# Reshaping a minibinder for an HNH domain-containing protein

The target was an HNH domain-containing protein from Betaproteobacteria.

Target sequence, possibly a single domain of the protein: MTPEQFVKQFRWSLETFQVAREAQFRCVYCGHSFFDSVDAWTQFNVDHLRPGSAGERDERAENKVAACWTCNKLKSNFDPGEGVAEANRDDLIGIAKEFIEKARQVRNAKVVAMREASRKLI

Starting binder sequence: SIDELLERFFQKAAETGSQQMLYDYALAAVFWRIYKKYVAAGKGNSEKGQKALAVLEKFLNKLKAA

Structure prediction before any mutation:
Amino acid sequence: MTPEQFVKQFRWSLETFQVAREAQFRCVYCGHSFFDSVDAWTQFNVDHLRPGSAGERDERAENKVAACWTCNKLKSNFDPGEGVAEANRDDLIGIAKEFIEKARQVRNAKVVAMREASRKLI
Amino acid sequence: SIDELLERFFQKAAETGSQQMLYDYALAAVFWRIYKKYVAAGKGNSEKGQKALAVLEKFLNKLKAA
């Protein structure tokens, strides 16, 4: 099946297909496949690797990766290229991934604390 | 060790809620991993290995000064 046949059959934009295909249809940060389930597919999003300010965001393909909504939310407005000269795309992904992994640990500790506290609600 | 330093700085970032410390930590942690990869390949003294070490040291120093 050609890329053109795929995007026509499944009603993808070509640009979005290219971003997802580059990521092998997985979140580049957590590695979960977007094709594992409806829930996984619902998580599909295009993340701007360097977020930039509104209206000045780099919209070129090299600044776009496929990422799940959870990783995108954990990344928030974190710019993996801030203060790092000559970082290539793979370096930026790795920096963002490390930030996301640590942000997930902090968020998970809060979720555990909320669960414990919820058992004591009046 | 650098592993122990990074763990302490992560804990401090988590306790303070500082996004800047978490950012500086992430940069240091990534370039520590990159540098270790070059050292394991016998390329720690290469141009790219030394650039990774320089980035690591830059962000470790920022964390120490915080």

All structures and binding outcomes described here were predicted by computation, and none was measured in an experiment.

## Trial 1: I34->Q

The replacement I34->Q, in the binder's second helix, made no real difference to the predicted chance of binding. It exchanged a branched hydrophobic side chain for a polar amide, but neither version could be placed reliably on the target. The starting sequence remained the template, meaning the best design so far and the basis for the next trial.

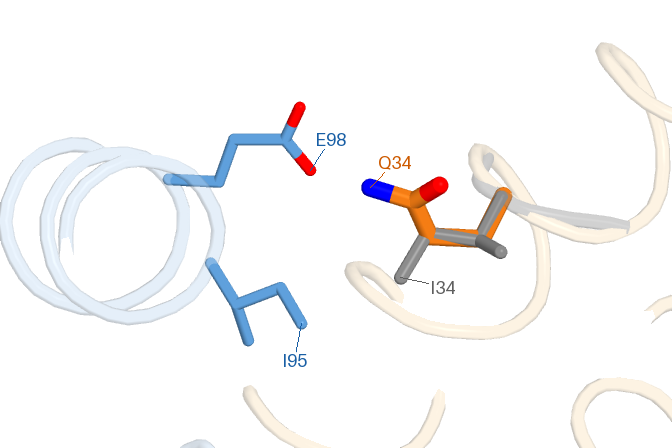
I34->Q near target I95 and E98, with the old binder overlaid on the new pose, the old side chain in gray, the new one in orange and target residues in blue. These views use one predicted model apiece and draw its polar contacts as dashes; the discussion ignores those that don't recur across predictions.

## Trial 2: V30->I

With V30->I in helix 2, the binder was about as likely to bind as before, by the model. Isoleucine added a carbon to an already hydrophobic side chain, and the binding geometry stayed uncertain. Valine was retained.

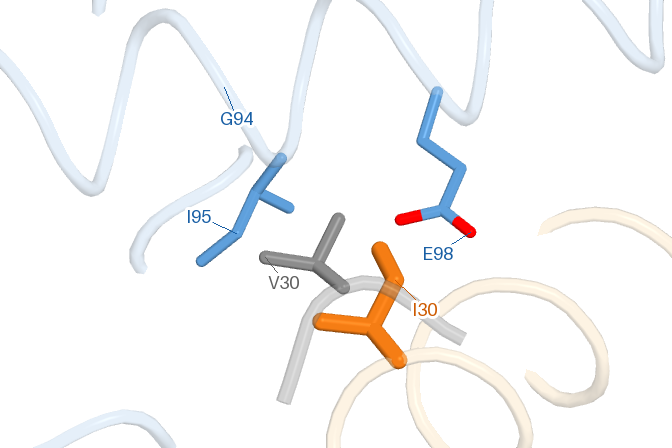
V30->I beside target G94, I95 and E98.

## Trial 3: A29->K

A29->K, also in helix 2, made binding less likely in the model and was discarded. A long, positively charged side chain may have been harder to accommodate than a methyl group, although there was no dependable structure of the complex to confirm this.

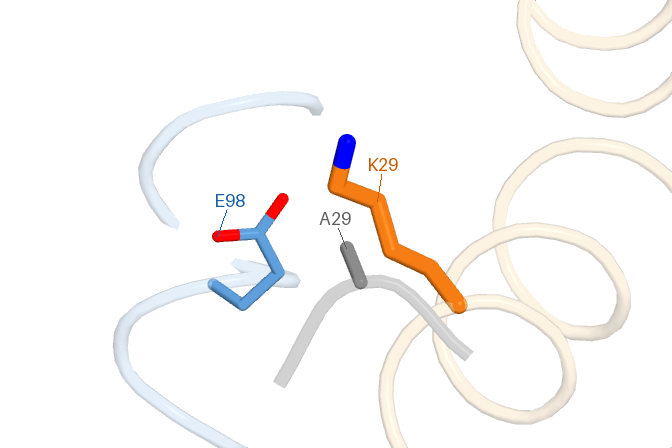
A29->K shown with target E98.

## Trial 4: Y23->I

The helix 2 replacement Y23->I left the predicted likelihood of binding essentially unchanged. Trading an aromatic ring and its hydroxyl for a smaller aliphatic group did not settle the binder into a defined position, and the template stayed as it was.

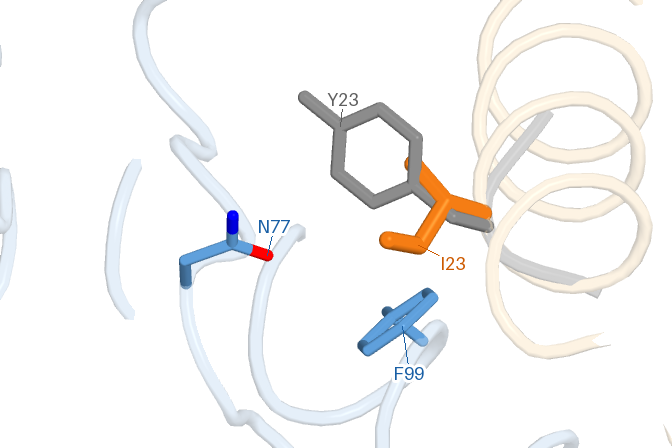
Y23->I near target N77 and F99, with the old binder superimposed on the new pose.

## Trial 5: A14->L

In helix 1, A14->L made the design neither more nor less likely to bind, according to the model. Leucine offered more hydrophobic surface, but no trustworthy contacts emerged for it. The replacement was not kept.

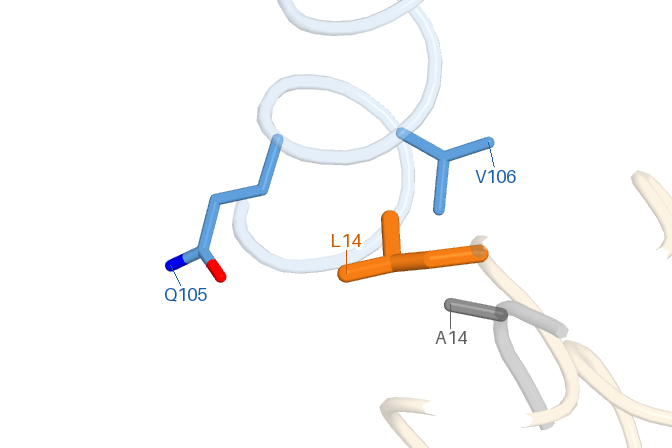
A14->L alongside target Q105 and V106.

## Trial 6: Q19->H

The model rated Q19->H, in helix 2, about level with the template. Both side chains can form hydrogen bonds, but with the binder's placement unresolved, neither could be assigned a partner. Glutamine stayed.

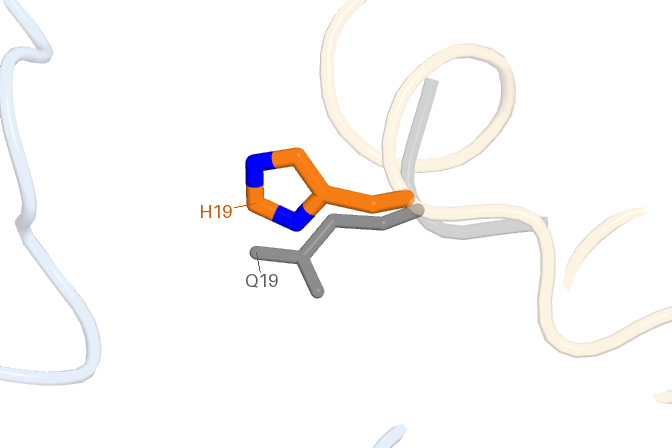
Q19->H with the old binder overlaid on the new pose and no target residue near enough to draw.

## Trial 7: F59->M

F59->M, in helix 3, left the computed prospects of binding much the same. The flexible methionine found no consistent contact with the target, while the template's geometry was too uncertain to show what phenylalanine had been doing. The template was unchanged.

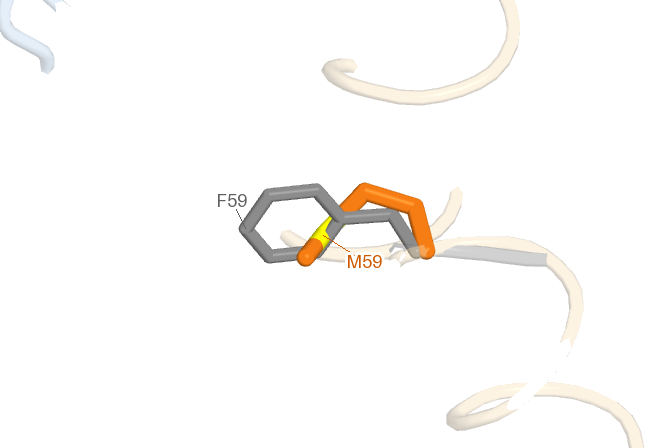
F59->M with the old binder superimposed on the new pose and no target residue within drawing range.

## Trial 8: A26->N

After A26->N in helix 2, the design was less likely to bind, by the model. Neither complex was reliable enough for contacts to explain this. Asparagine favors helices much less than alanine does, which may have contributed. Alanine was retained.

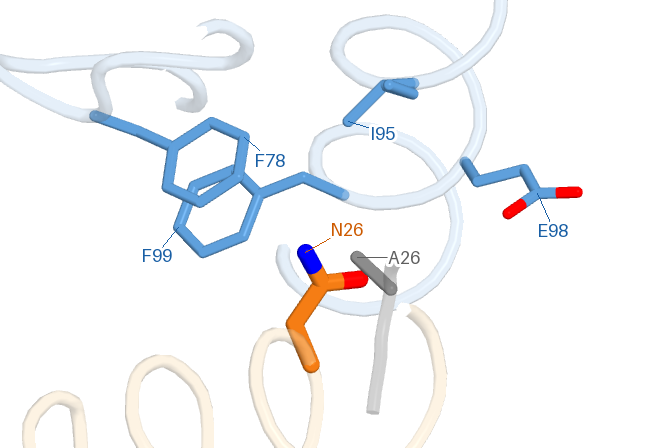
A26->N among target F78, I95, E98 and F99.

## Trial 9: A14->K

A14->K had no appreciable effect on the modelled chance of binding. Like leucine at this helix 1 position, lysine left the binder without a well-defined place on the target, so neither hydrophobic bulk nor positive charge had helped here. The starting sequence remained the template.

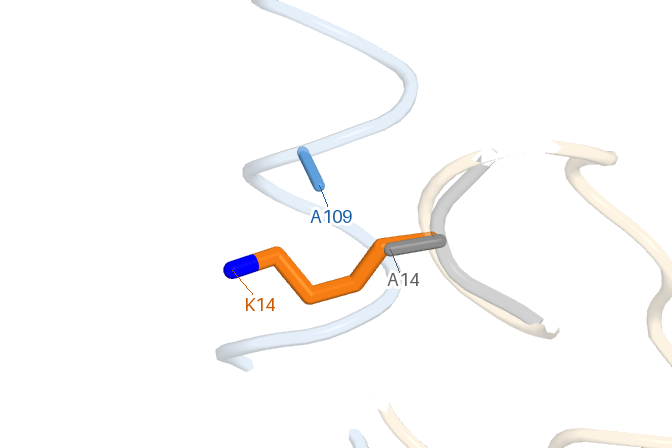
A14->K near target A109, with the old binder overlaid on the new pose.

## Trial 10: Y23->K

Y23->K, in helix 2, made the design far more likely to bind, by the model. The binder now took up a defined position, in which K23 hydrogen-bonded to target N77 and rested against target F78 and F99.

Lysine combines a hydrocarbon stem, which can lie along aromatic rings, with a charged tip that can reach polar groups or water. Since isoleucine had brought no benefit, that combination probably mattered more than simply removing tyrosine. This design became the template.

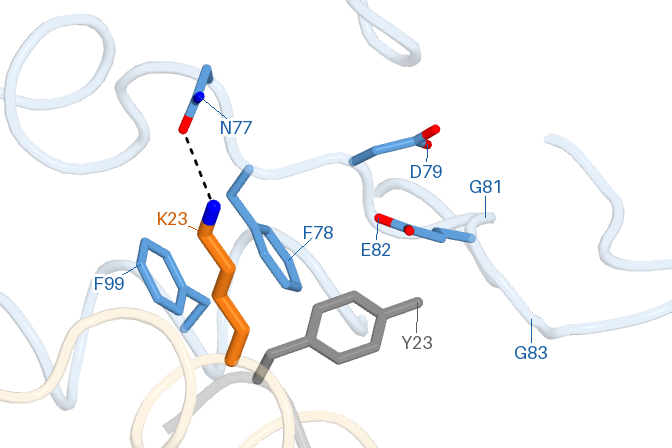
Y23->K with nearby target residues, including N77, F78 and F99.

## Trial 11: F59->I

The helix 3 replacement F59->I lowered the predicted likelihood of binding. In the new template, F59 lay against G83 in a target loop. Isoleucine made no lasting target contact, and binder F31 also lost touch with target I95.

Glycine leaves its backbone accessible to a flat ring, which the shorter, branched isoleucine may have been unable to imitate. Methionine had been neutral here, but in a template with no settled interface to lose. F59 was kept.

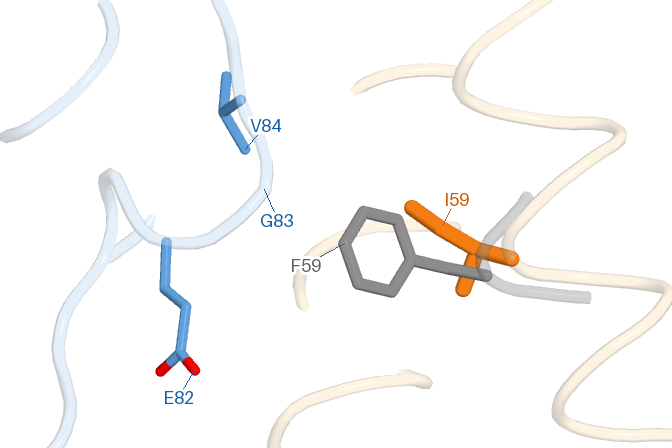
F59->I beside target E82, G83 and V84.

## Trial 12: A26->E

With A26->E in helix 2, the model found binding about equally likely. Alanine had touched target F99. Glutamate kept that contact, reached target F78 and E98, and formed a salt bridge with target K102, but also brought its negative charge close to that of E98.

Elsewhere, binder L27 and F31 traded target I95 for E82 and G83, respectively, binder V55 gained target G83, and binder V30 lost target E98. The gains and costs plausibly cancelled out, and A26 stayed.

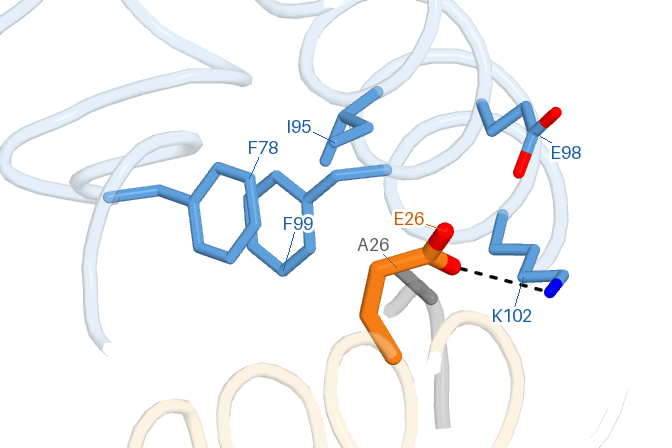
A26->E among target F78, I95, E98, F99 and K102.

## Trial 13: F10->I

F10->I, in helix 1, left the design less likely to bind in the model. Phenylalanine had spanned K102, Q105 and V106 on a target helix, whereas isoleucine reached only K102. Hydrophobicity alone was apparently insufficient without the ring's breadth, and F10 was retained.

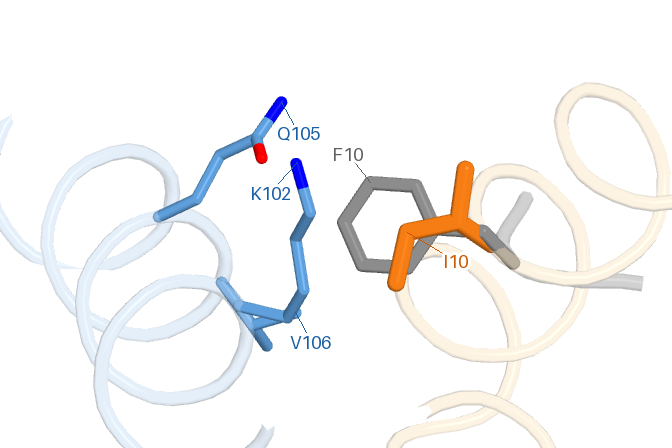
F10->I facing target K102, Q105 and V106.

## Trial 14: V30->I

Tried again in helix 2, now with K23 present, V30->I reduced the computed chance of binding. Valine had sat against target I95 and E98, but isoleucine touched only I95 despite being larger. The extra carbon may have fitted poorly, a cost that could have been hidden while the binder lacked a defined position. Valine stayed.

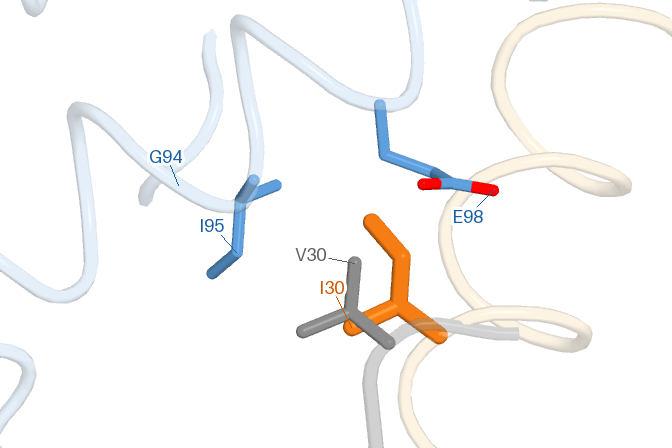
V30->I shown with target G94, I95 and E98.

## Trial 15: L27->R

The model judged the binder more likely to bind after L27->R in helix 2. Leucine had contacted target I95. Arginine lay against target F78 and V84, hydrogen-bonded to the backbone of target D79 and E82, and formed a salt bridge with the E82 side chain.

This acidic loop seemed well suited to arginine, whose guanidinium group can donate hydrogen bonds to backbone carbonyls while pairing with a carboxylate. R27 joined K23 in the template.

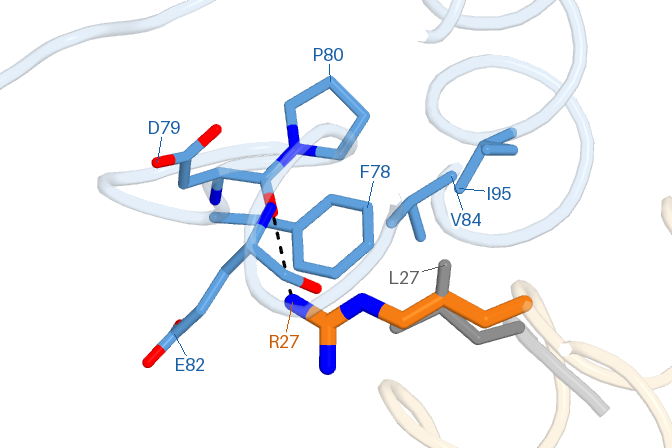
L27->R with target F78, D79, P80, E82, V84 and I95.

## Trial 16: A29->E

A29->E, in helix 2, made binding far less likely, by the model. Alanine had fitted against target E98, and glutamate put a like charge beside it. The binder shifted: its L22 lost target K102, its A26 traded target E98 for F78, its K23 left target F78 and hydrogen-bonded to N77, and its F31 gained target G83.

Repulsion probably contributed, but lysine had also been unfavorable here in the starting design, suggesting that small size mattered too. A29 was kept.

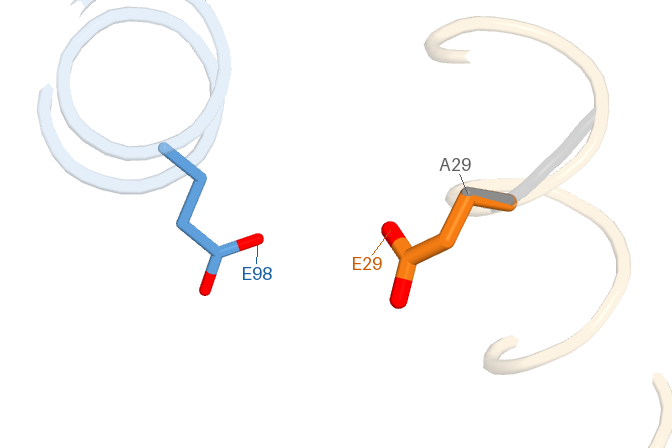
A29->E near target E98, with the old binder superimposed on the new pose.

## Trial 17: Y25->R

With Y25->R in helix 2, the predicted likelihood of binding rose sharply. Tyrosine had leaned on target E98 and K102. Arginine formed a salt bridge with E98 and still touched K102, despite their shared positive charge.

Binder A26 and R27 gained contact with target I95, binder V30 moved from target E98 to G94, and binder L22 lost target K102 and A103. The salt bridge and adjusted packing apparently outweighed those losses and any repulsion. R25 was carried into the template.

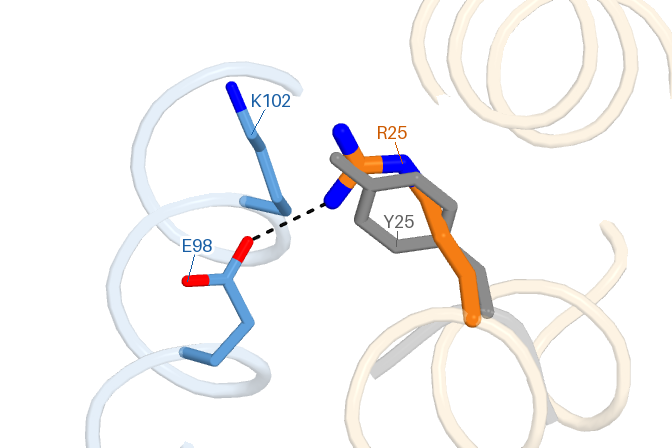
Y25->R beside target E98 and K102.

## Trial 18: K23->F

The helix 2 replacement K23->F gave a design less likely to bind, according to the model. Both residues contacted target F78 and F99, but with phenylalanine, binder R25 lost its packing against target K102, and binder A26 lost target I95.

The rigid ring may have seated the helix less well, consistent with tyrosine's poorer showing here. K23 had no hydrogen bond to target N77 in this template, so that bond could not explain its advantage. Lysine stayed.

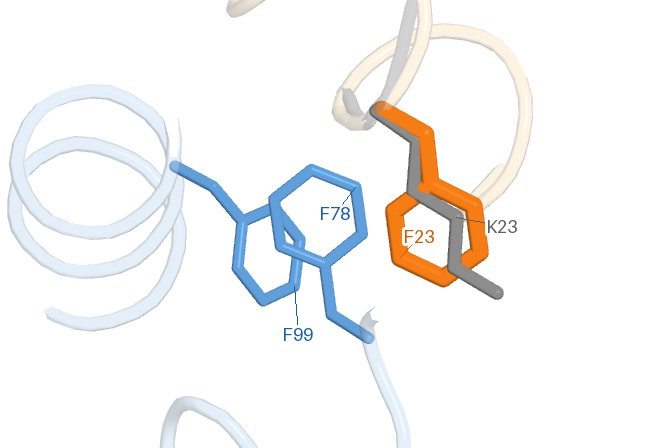
K23->F alongside target F78 and F99.

## Trial 19: R27->M

After R27->M in helix 2, the model considered binding much less likely. Methionine preserved contact with target F78, V84 and I95 and added P80, but gave up the backbone hydrogen bonds and the salt bridge to target E82. Binder F31 gained target I95, while binder A26, V30 and K51 lost their packing against target I95, G94 and E86, respectively.

Both leucine and methionine had now fared worse than arginine, suggesting that hydrophobic contact could not substitute for its polar interactions with the loop. R27 was retained.

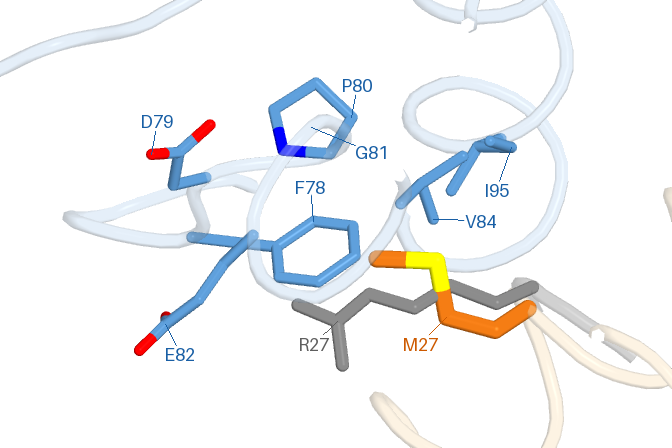
R27->M with nearby target residues, including F78, D79, P80, E82, V84 and I95.

## The final design

The best design carried Y23->K, Y25->R and L27->R, all in helix 2. It was far more likely to bind than the starting sequence, by the model, and its interface was predicted with confidence.

Final binder sequence: SIDELLERFFQKAAETGSQQMLKDRARAAVFWRIYKKYVAAGKGNSEKGQKALAVLEKFLNKLKAA

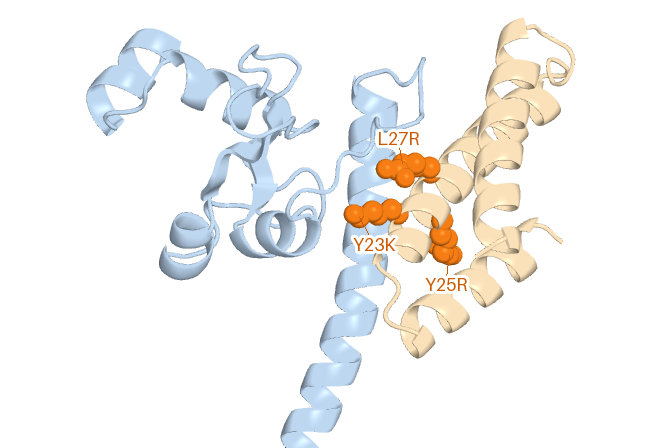
The final complex, with the target in pale blue, the binder in pale orange and the side chains from Y23->K, Y25->R and L27->R as orange spheres.

## What this target wants from a binder

The predictions favored a binder helix lying across target F78, I95 and F99, with long, positively charged side chains at particular positions. Lysine at binder position 23 suited the target's aromatic rings, arginine at 25 paired with target E98, and arginine at 27 engaged both the backbone and the charge of the target loop around E82. The hydrophobic or aromatic alternatives at these positions all did worse.

Close to the target helix, the model favored compact binder residues: alanine at 29, valine at 30 and alanine at 26, although glutamate was tolerated at 26. On the flanks it preferred phenylalanine to isoleucine, with binder F10 covering target K102, Q105 and V106, and binder F59 resting on target G83 and V84. Binder R33 and K51 formed salt bridges with target E98 and E86, binder K58 hydrogen-bonded to the backbone of target G83, and binder L22 and F31 touched target F99 and V84, but none of these was varied.

The predictions argued against lysine and especially glutamate at binder position 29, asparagine at 26, extra bulk at 30, and trading the polar interactions of R27 for hydrophobic packing alone.